The target is a Secretin/TonB short N-terminal domain-containing protein from Achromobacter.

Target sequence: MHLEPIRAGKGPARGHGRRWADWWILWGVCAALCWRAAAAQEPLLRVFDFDLPAQPLQSALEQYSNVTGSSVVYRAALAVGRRSAAVKGIYTPEAALRMLIEGSGLEAEYTAANAFILRTDARRDRAASASRRADTGRGAFYRSYYGVVQAGVRDALCRNPATRAGGYRAAVSFEVSPMGRVERARVLDSTGDRARDDEIVLALDQAVLDKAPPADLLQPFVMVIMPRSPEHDRGCPAH

Starting nanobody, numbered sequentially along the chain: DVQLQASGGGSVQAGGSLRLSCVASQNILIRYVMGWYRQVPGSQRERVALILSTRTKYAGSVEGRFTISRDNAKNSIYLQMNNLKPEDSAVYYCRAIGAGDYWGQGTQVTVSS

Structure prediction before any mutation:
Amino acid sequence: MHLEPIRAGKGPARGHGRRWADWWILWGVCAALCWRAAAAQEPLLRVFDFDLPAQPLQSALEQYSNVTGSSVVYRAALAVGRRSAAVKGIYTPEAALRMLIEGSGLEAEYTAANAFILRTDARRDRAASASRRADTGRGAFYRSYYGVVQAGVRDALCRNPATRAGGYRAAVSFEVSPMGRVERARVLDSTGDRARDDEIVLALDQAVLDKAPPADLLQPFVMVIMPRSPEHDRGCPAH
Amino acid sequence: DVQLQASGGGSVQAGGSLRLSCVASQNILIRYVMGWYRQVPGSQRERVALILSTRTKYAGSVEGRFTISRDNAKNSIYLQMNNLKPEDSAVYYCRAIGAGDYWGQGTQVTVSS
Repeated sequence: MHLEPIRAGKGPARGHGRRWADWWILWGVCAALCWRAAAAQEPLLRVFDFDLPAQPLQSALEQYSNVTGSSVVYRAALAVGRRSAAVKGIYTPEAALRMLIEGSGLEAEYTAANAFILRTDARRDRAASASRRADTGRGAFYRSYYGVVQAGVRDALCRNPATRAGGYRAAVSFEVSPMGRVERARVLDSTGDRARDDEIVLALDQAVLDKAPPADLLQPFVMVIMPRSPEHDRGCPAH
Repeated sequence: DVQLQASGGGSVQAGGSLRLSCVASQNILIRYVMGWYRQVPGSQRERVALILSTRTKYAGSVEGRFTISRDNAKNSIYLQMNNLKPEDSAVYYCRAIGAGDYWGQGTQVTVSS
């Protein structure tokens, strides 16, 4: 008895040929879909149309935050007596912020995806620290602390139904005690609702941050709270 | 760390032309606003020209005379400067503006009457 060799033209071998062709088609489709998905994960640059004149730095930063939906945290003393450069045209938010603070003696640094801090010009610090390398560790600590401030303030506002972020814009000033308590909060730029402004102050004055401020970090702080937008999810968790 | 190397400066008579080049040590041109700034001694640096993707912006004093361009394959930007005037005399710096902030060392441009 001679059955057809399993490898020489038996039905499975014929089916294997057609199944090999079907396998190639499935592989081609999967590769194309994966390639398209990978390409879709790299969107166009996020840009905004700026028309910001040279002006007092605080006003410029508020207008910048309004255009970009970004939060900026900085020591209030950094804005006193400083002016922005003009920024007119279509730029990324990172480039626009750096251009806005040109000539002001400041530089910007990221603390989160949509959040920046301002600090003194690295050129001046570099001149003073050309002989000192320990300042690298201090700079990293300050960057981490501004992140603690942003997270703690947002958390405090999200706990109170009257102050939940996402539906308003405000600028607030406050201090942080050596124990990590938020104190002396006040609204610098109103939400447009006096009752909500009062609730924000109450919520902030009861906030406790995860870390105490470094003793040499000048205060008060200024923080801009931005509303939710299609580009930025700044709201509180659902509940 | 990103380094920017500017070159192509020199001396030229009024009405002449120069072409500046700036080479970046890393591939950053796509995500950064690239630009040329200039500085006259005793003054702050001023923006001359910026480029992001295909969009360009010029200072009013140089518009129509200067052209910024880029070559992504060579990781370079250029400034073609035509119809040069004595007031264009300065040190020219290239800059990369984005997640970082990087400056070239500069190249001297001198335009004589």

All structures and binding effects here are computed rather than measured, so they may be mistaken.

## Variant 1: Gly98→Tyr

Gly98→Tyr, in the binder's CDR3, is predicted to weaken binding greatly. The glycine hydrogen-bonds through its backbone to target Arg98, whereas the tyrosine variant cannot be placed reliably on the target. A backbone bond needs no particular side chain, so the likely problem is a lack of room for the ring or a loop shape that depends on glycine. The starting design remains the template, the best design so far and the base for the next variant.

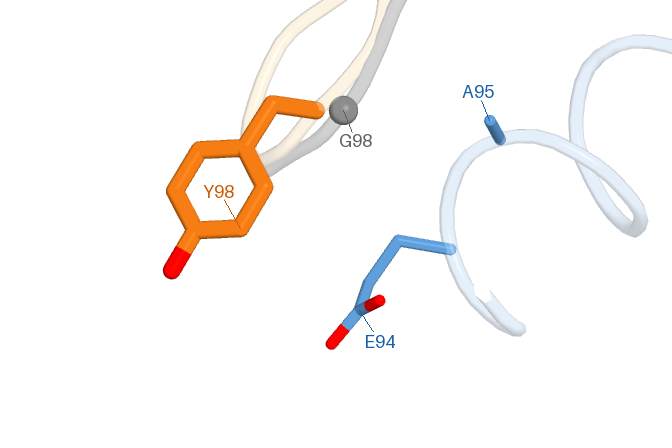
Gly98→Tyr overlaid on the template's pose near target Glu94 and Ala95, with the old side chain in gray, the new one in orange and target residues in blue. These views use one predicted model apiece and draw its polar contacts as dashes; some don't hold up in repeat predictions, and the text doesn't count them.

## Variant 2: Gly100→Pro

With Gly100→Pro, also in CDR3, the nanobody is far less likely to bind, by the model. Gly100 only grazes target Arg98, yet the proline variant has no convincing binding mode. Proline restricts the backbone and removes its amide hydrogen, which may distort the neighboring stretch that bonds to that arginine. The replacement is dropped.

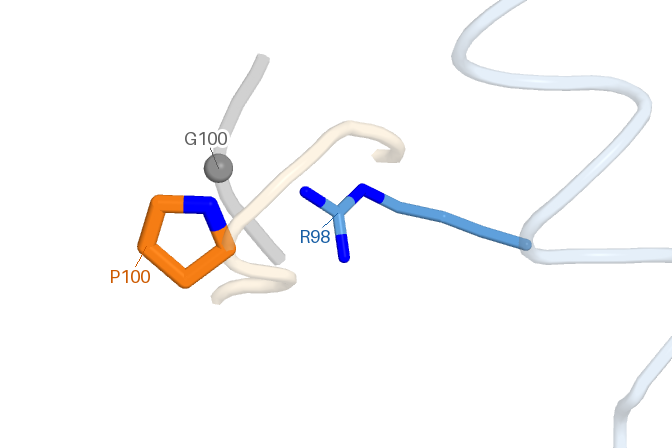
Gly100→Pro superimposed on the template's pose, beside target Arg98.

## Variant 3: Lys57→Asn

Lys57→Asn, in CDR2, is predicted to boost binding substantially. The lysine makes only glancing contact with target Lys88 and Tyr91, while the asparagine hydrogen-bonds to the backbone of Lys88. A short, neutral amide plausibly suits this target strand better, and it also removes a positive charge from beside a target lysine. Elsewhere, binder Arg95 loses its packing against target Glu102, apparently an affordable cost. This variant becomes the template.

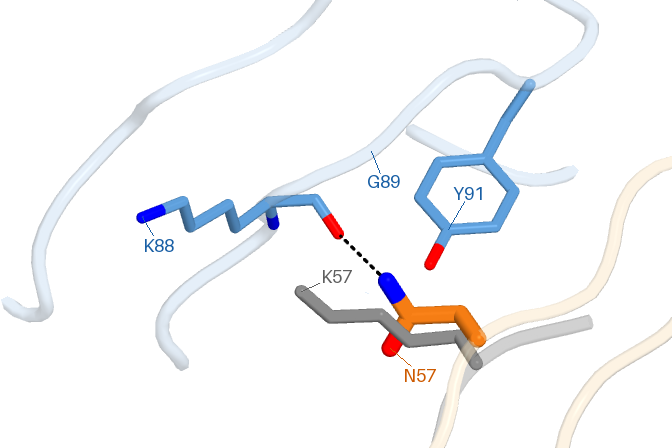
Lys57→Asn with target Lys88, Gly89 and Tyr91.

## Variant 4: Arg31→Tyr

The CDR1 replacement Arg31→Tyr underperforms in silico by a wide margin. Arginine just brushes target Leu45, and tyrosine rests against target Pro43 in the same loop. An aromatic ring against proline is usually a favorable pairing, so the contacts do not explain the loss. The template keeps Arg31.

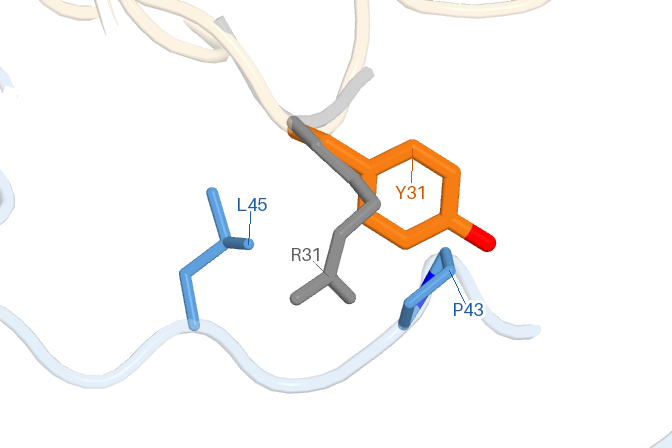
Arg31→Tyr beside target Pro43 and Leu45.

## Variant 5: Ala99→Ile + Gly100→Asn

Ala99→Ile + Gly100→Asn, both in CDR3, is expected to help. Ile99 preserves alanine's backbone hydrogen bond to target Arg98 and adds side-chain contact with target Tyr110. Asn100, like the glycine before it, hardly engages target Arg98.

The larger hydrophobic side chain reaching an aromatic ring is the likeliest source of the gain, although neither replacement is tested alone. The result also shows that binder position 100 need not be glycine, which suggests that the earlier trouble there comes from proline itself. Both replacements enter the template.

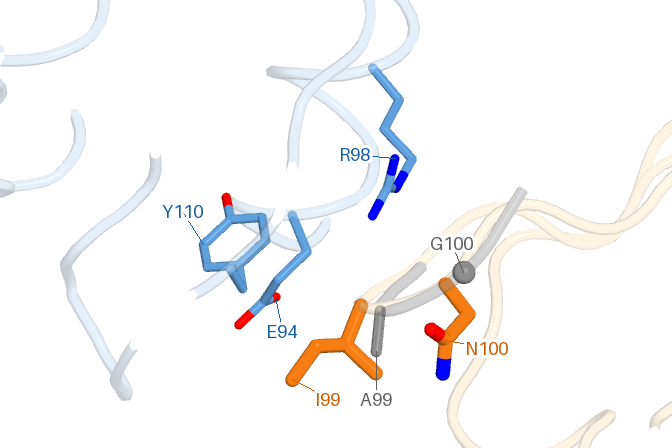
Ala99→Ile + Gly100→Asn with target Glu94, Arg98 and Tyr110.

## Variant 6: Ile30→Ser + Ser53→Arg + Thr54→Asp

Together, Ile30→Ser + Ser53→Arg + Thr54→Asp are predicted to strengthen binding. In CDR2, Ser53 has no lasting contact with the target. Arg53 lies against target Glu42 and Leu45, forms a salt bridge with Glu42 and hydrogen-bonds to the backbone of target Pro43. Arginine seems well matched to this loop, offering a long aliphatic stem to the leucine and a charged, hydrogen-donating tip to the polar groups.

The other changes are quieter. In CDR1, Ile30 skims target Leu45, and Ser30 skims both that residue and target Glu42. Position 54 in CDR2 makes no steady contact as either threonine or aspartate. The contacts point to Arg53, but the gain belongs to the set, and all three are carried forward.

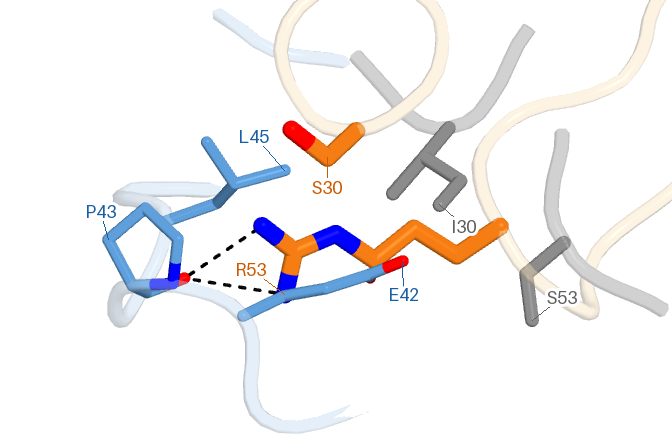
Ser53→Arg and Ile30→Ser near target Glu42, Pro43 and Leu45.

## Variant 7: Asp101→Gly

Asp101→Gly, in CDR3, is predicted to diminish binding sharply. The aspartate sits against target Arg98, and with glycine there the model finds no dependable complex. An acidic side chain is a natural neighbor for arginine, and removing it may both cost that contact and loosen the loop. Asp101 stays.

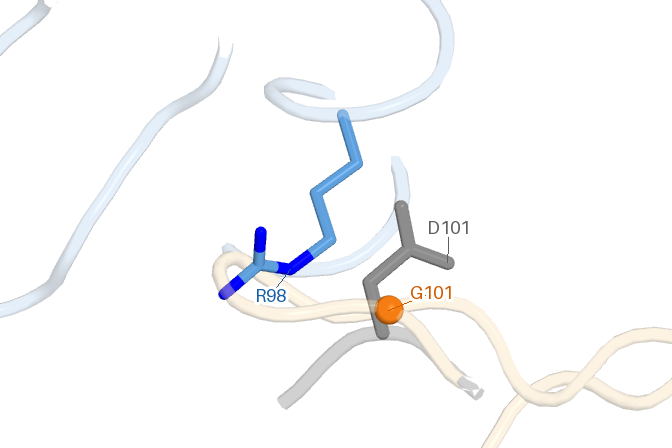
Asp101→Gly laid over the template's pose, next to target Arg98.

## Variant 8: Ser30→Leu + Arg53→His + Asp101→Trp

By the model, Ser30→Leu + Arg53→His + Asp101→Trp leaves the nanobody much less likely to bind. No reliable arrangement emerges, so only the old contacts offer clues. Ser30 is marginal, but Arg53 holds the target's Glu42 loop and Asp101 meets target Arg98. Histidine is shorter than arginine and mostly neutral, while tryptophan puts bulk in place of a small acid. Two separate patches may therefore suffer at once. The template is unchanged.

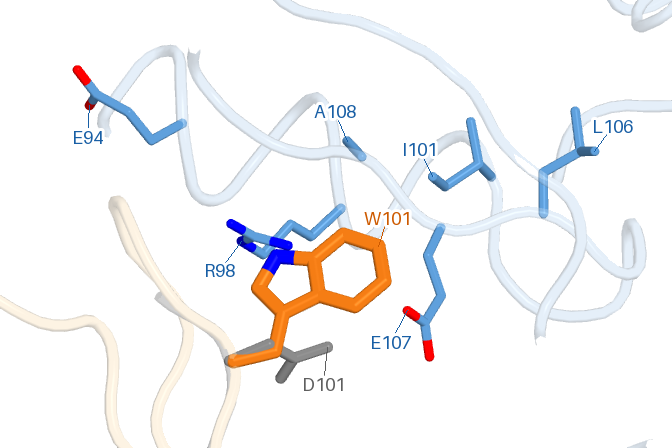
Asp101→Trp overlaid on the template's pose among target Glu94, Arg98, Ile101, Leu106, Glu107 and Ala108.

## Variant 9: Val33→Tyr + Arg53→Asn + Gly98→Tyr

Val33→Tyr + Arg53→Asn + Gly98→Tyr, spanning all three CDRs, is expected to hurt badly. In the template, Val33 of CDR1 nestles against target Tyr91 and Ala95, Arg53 pairs with target Glu42, and Gly98 bonds to target Arg98. The variant has no trustworthy placement. Since Gly98→Tyr is already very damaging alone in the starting design, this result says little about the other two replacements. None is kept.

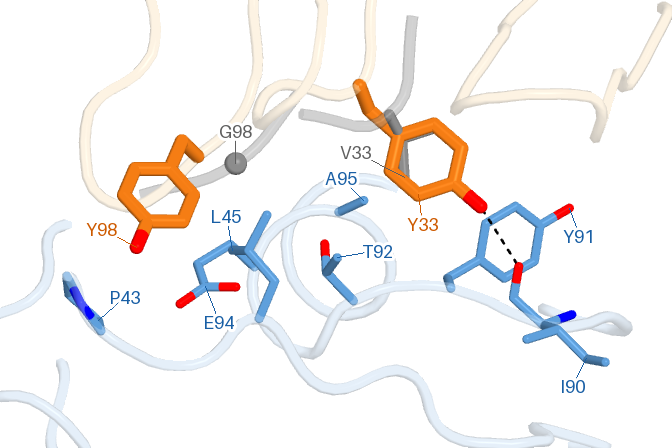
Val33→Tyr and Gly98→Tyr with target Pro43, Leu45, Ile90, Tyr91, Thr92, Glu94 and Ala95.

## Variant 10: Arg31→Phe + Arg55→His

Arg31→Phe + Arg55→His performs about level with the template in silico. Arg31 lightly touches target Leu45 and Thr92, whereas Phe31 leans on target Pro43. In CDR2, His55 lies against target Ile90 as the arginine does, hinting that this contact does not require a full positive charge. Binder Leu50 also picks up contact with target Met99.

Tyr31 reaches the same proline and fares far worse, but the template and accompanying replacement differ, so its hydroxyl cannot simply be blamed. In neither variant does reaching Pro43 bring a net gain. The template stays as it is.

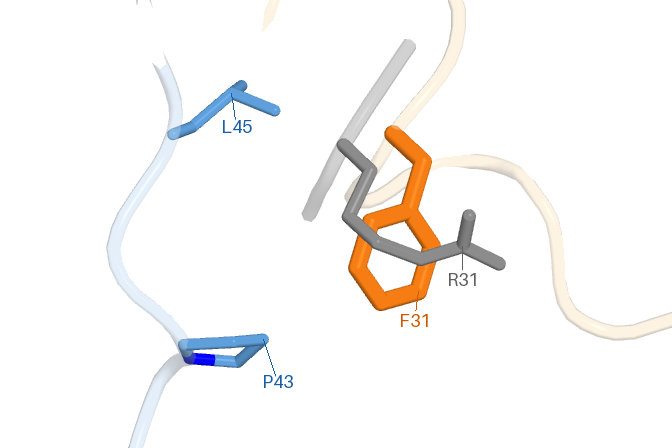
Arg31→Phe next to target Pro43 and Leu45.

## Variant 11: Arg31→Gly + Val33→Gln + Arg55→Leu

Arg31→Gly + Val33→Gln + Arg55→Leu is predicted to weaken binding severely. Arg31 is peripheral, Val33 contacts target Tyr91 and Ala95, and Arg55 contacts target Ile90. With all three replaced, the model cannot settle on a bound position. Glutamine may be too long and polar for the valine's snug, largely nonpolar site, and glycine could make CDR1 floppier, but these effects cannot be separated. The set is discarded.

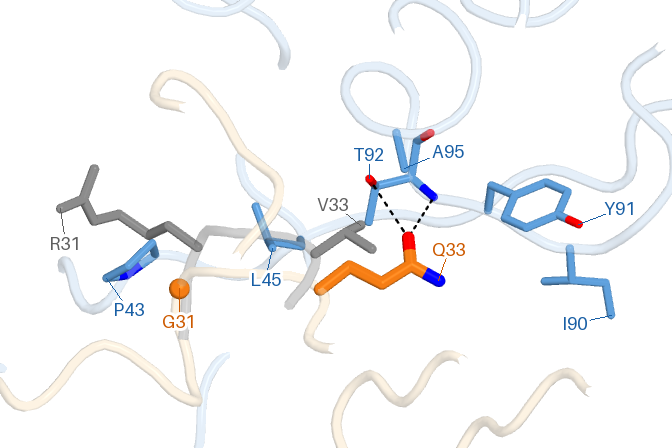
Val33→Gln and Arg31→Gly with target Pro43, Leu45, Ile90, Tyr91, Thr92 and Ala95.

## Variant 12: Arg31→Ser + Val33→Ile + Leu50→Val

In silico, Arg31→Ser + Val33→Ile + Leu50→Val underperforms heavily. Val33 and the CDR2 residue Leu50 both press against target Tyr91 in the template, and the variant yields no credible complex. Those two replacements stay hydrophobic, with one adding a carbon and the other removing one, so exact shape around Tyr91 may matter. Losing Arg31 could also contribute, despite its faint contacts. The template retains all three residues.

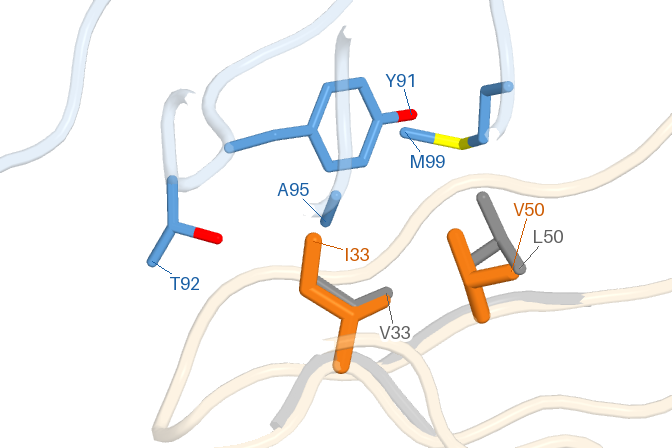
Val33→Ile and Leu50→Val superimposed on the template's pose, with target Tyr91, Thr92, Ala95 and Met99.

## Variant 13: Val33→Met + Arg53→Trp + Arg55→Ser

Val33→Met + Arg53→Trp + Arg55→Ser is predicted to diminish binding markedly. Its placement is too uncertain to assign new contacts. Methionine is longer than the valine that fits against target Tyr91 and Ala95, tryptophan cannot reproduce the salt bridge to target Glu42, and serine offers little surface to target Ile90. Any of these could be responsible, and none is adopted.

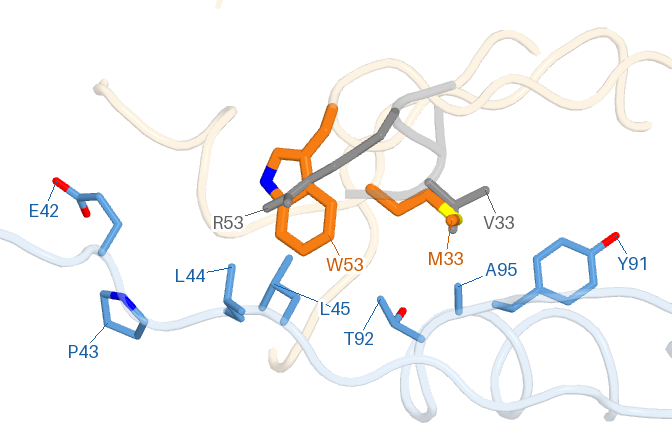
Arg53→Trp and Val33→Met with target Glu42, Pro43, Leu44, Leu45, Tyr91, Thr92 and Ala95.

## Variant 14: Arg95→Ala + Gly98→Arg

The CDR3 pair Arg95→Ala + Gly98→Arg is expected to hurt a great deal. The template's Arg95 forms a salt bridge with target Glu102 and its Gly98 bonds to target Arg98, while the variant lacks a well-defined binding mode. Alanine cannot make that bridge, and the new arginine would bring bulk and like charge toward target Arg98. This fits a need for a small residue at binder position 98 without isolating it. Neither replacement is kept.

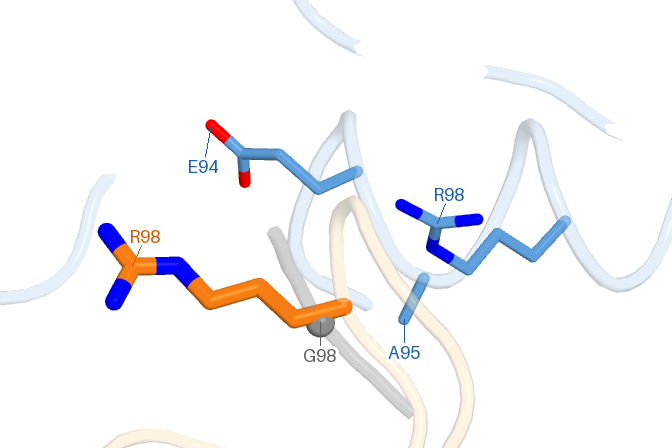
Gly98→Arg laid over the template's pose near target Glu94, Ala95 and Arg98.

## The resulting design and what the target favors

The best design overall is variant 6: DVQLQASGGGSVQAGGSLRLSCVASQNILSRYVMGWYRQVPGSQRERVALILRDRTNYAGSVEGRFTISRDNAKNSIYLQMNNLKPEDSAVYYCRAIGINDYWGQGTQVTVSS

It carries Ile30→Ser + Ser53→Arg + Thr54→Asp + Lys57→Asn + Ala99→Ile + Gly100→Asn. By the model, it is far more likely to bind than the starting nanobody, and its interface is predicted with confidence.

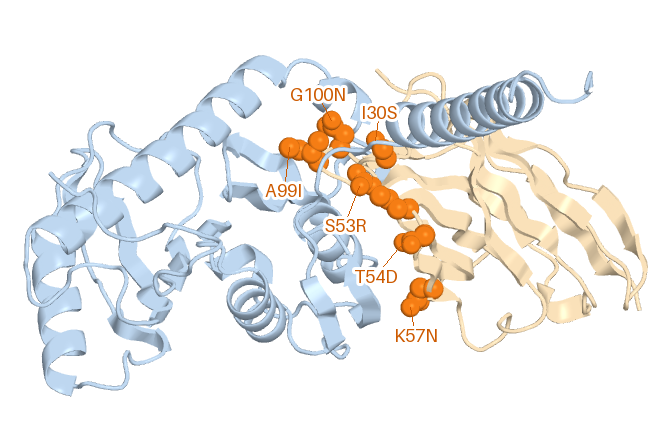
The whole final complex, with the target in pale blue, the binder in pale orange and side chains that differ from the start as orange spheres.

The predictions favor a closely fitted hydrophobic center. Binder Val33, Leu50 and Leu52 gather around target Tyr91, while Ile97 covers Ala95, Arg98 and Met99 on the target helix. Polar groups flank this center: target Glu102 takes salt bridges from binder Arg47 and Arg95 and a hydrogen bond from binder Tyr37. The case for Tyr37, Arg47, Leu52 and Ile97 rests on modelled contacts alone, since they are never replaced.

Around target Arg98, the favored CDR3 has glycine at 98, backbone hydrogen bonds from 98 and 99, and aspartate at 101, with a hydrophobic side chain at 99 long enough to reach target Tyr110. In CDR2, the best-isolated gain is a short amide at 57 that bonds to the backbone of target Lys88. Arginine appears to suit position 53, where it engages target Glu42 alongside the binder's framework residues Arg70 and Asn72. Either arginine or histidine at 55 can cover target Ile90.

The predictions argue against bulk at binder position 98, proline at 100, loss of Asp101 and tyrosine at 31. Every variant that replaces Val33 or Arg53 also fares much worse, though always with other changes present. Overall, they favor preserving the center and adding well-matched contacts around its edge.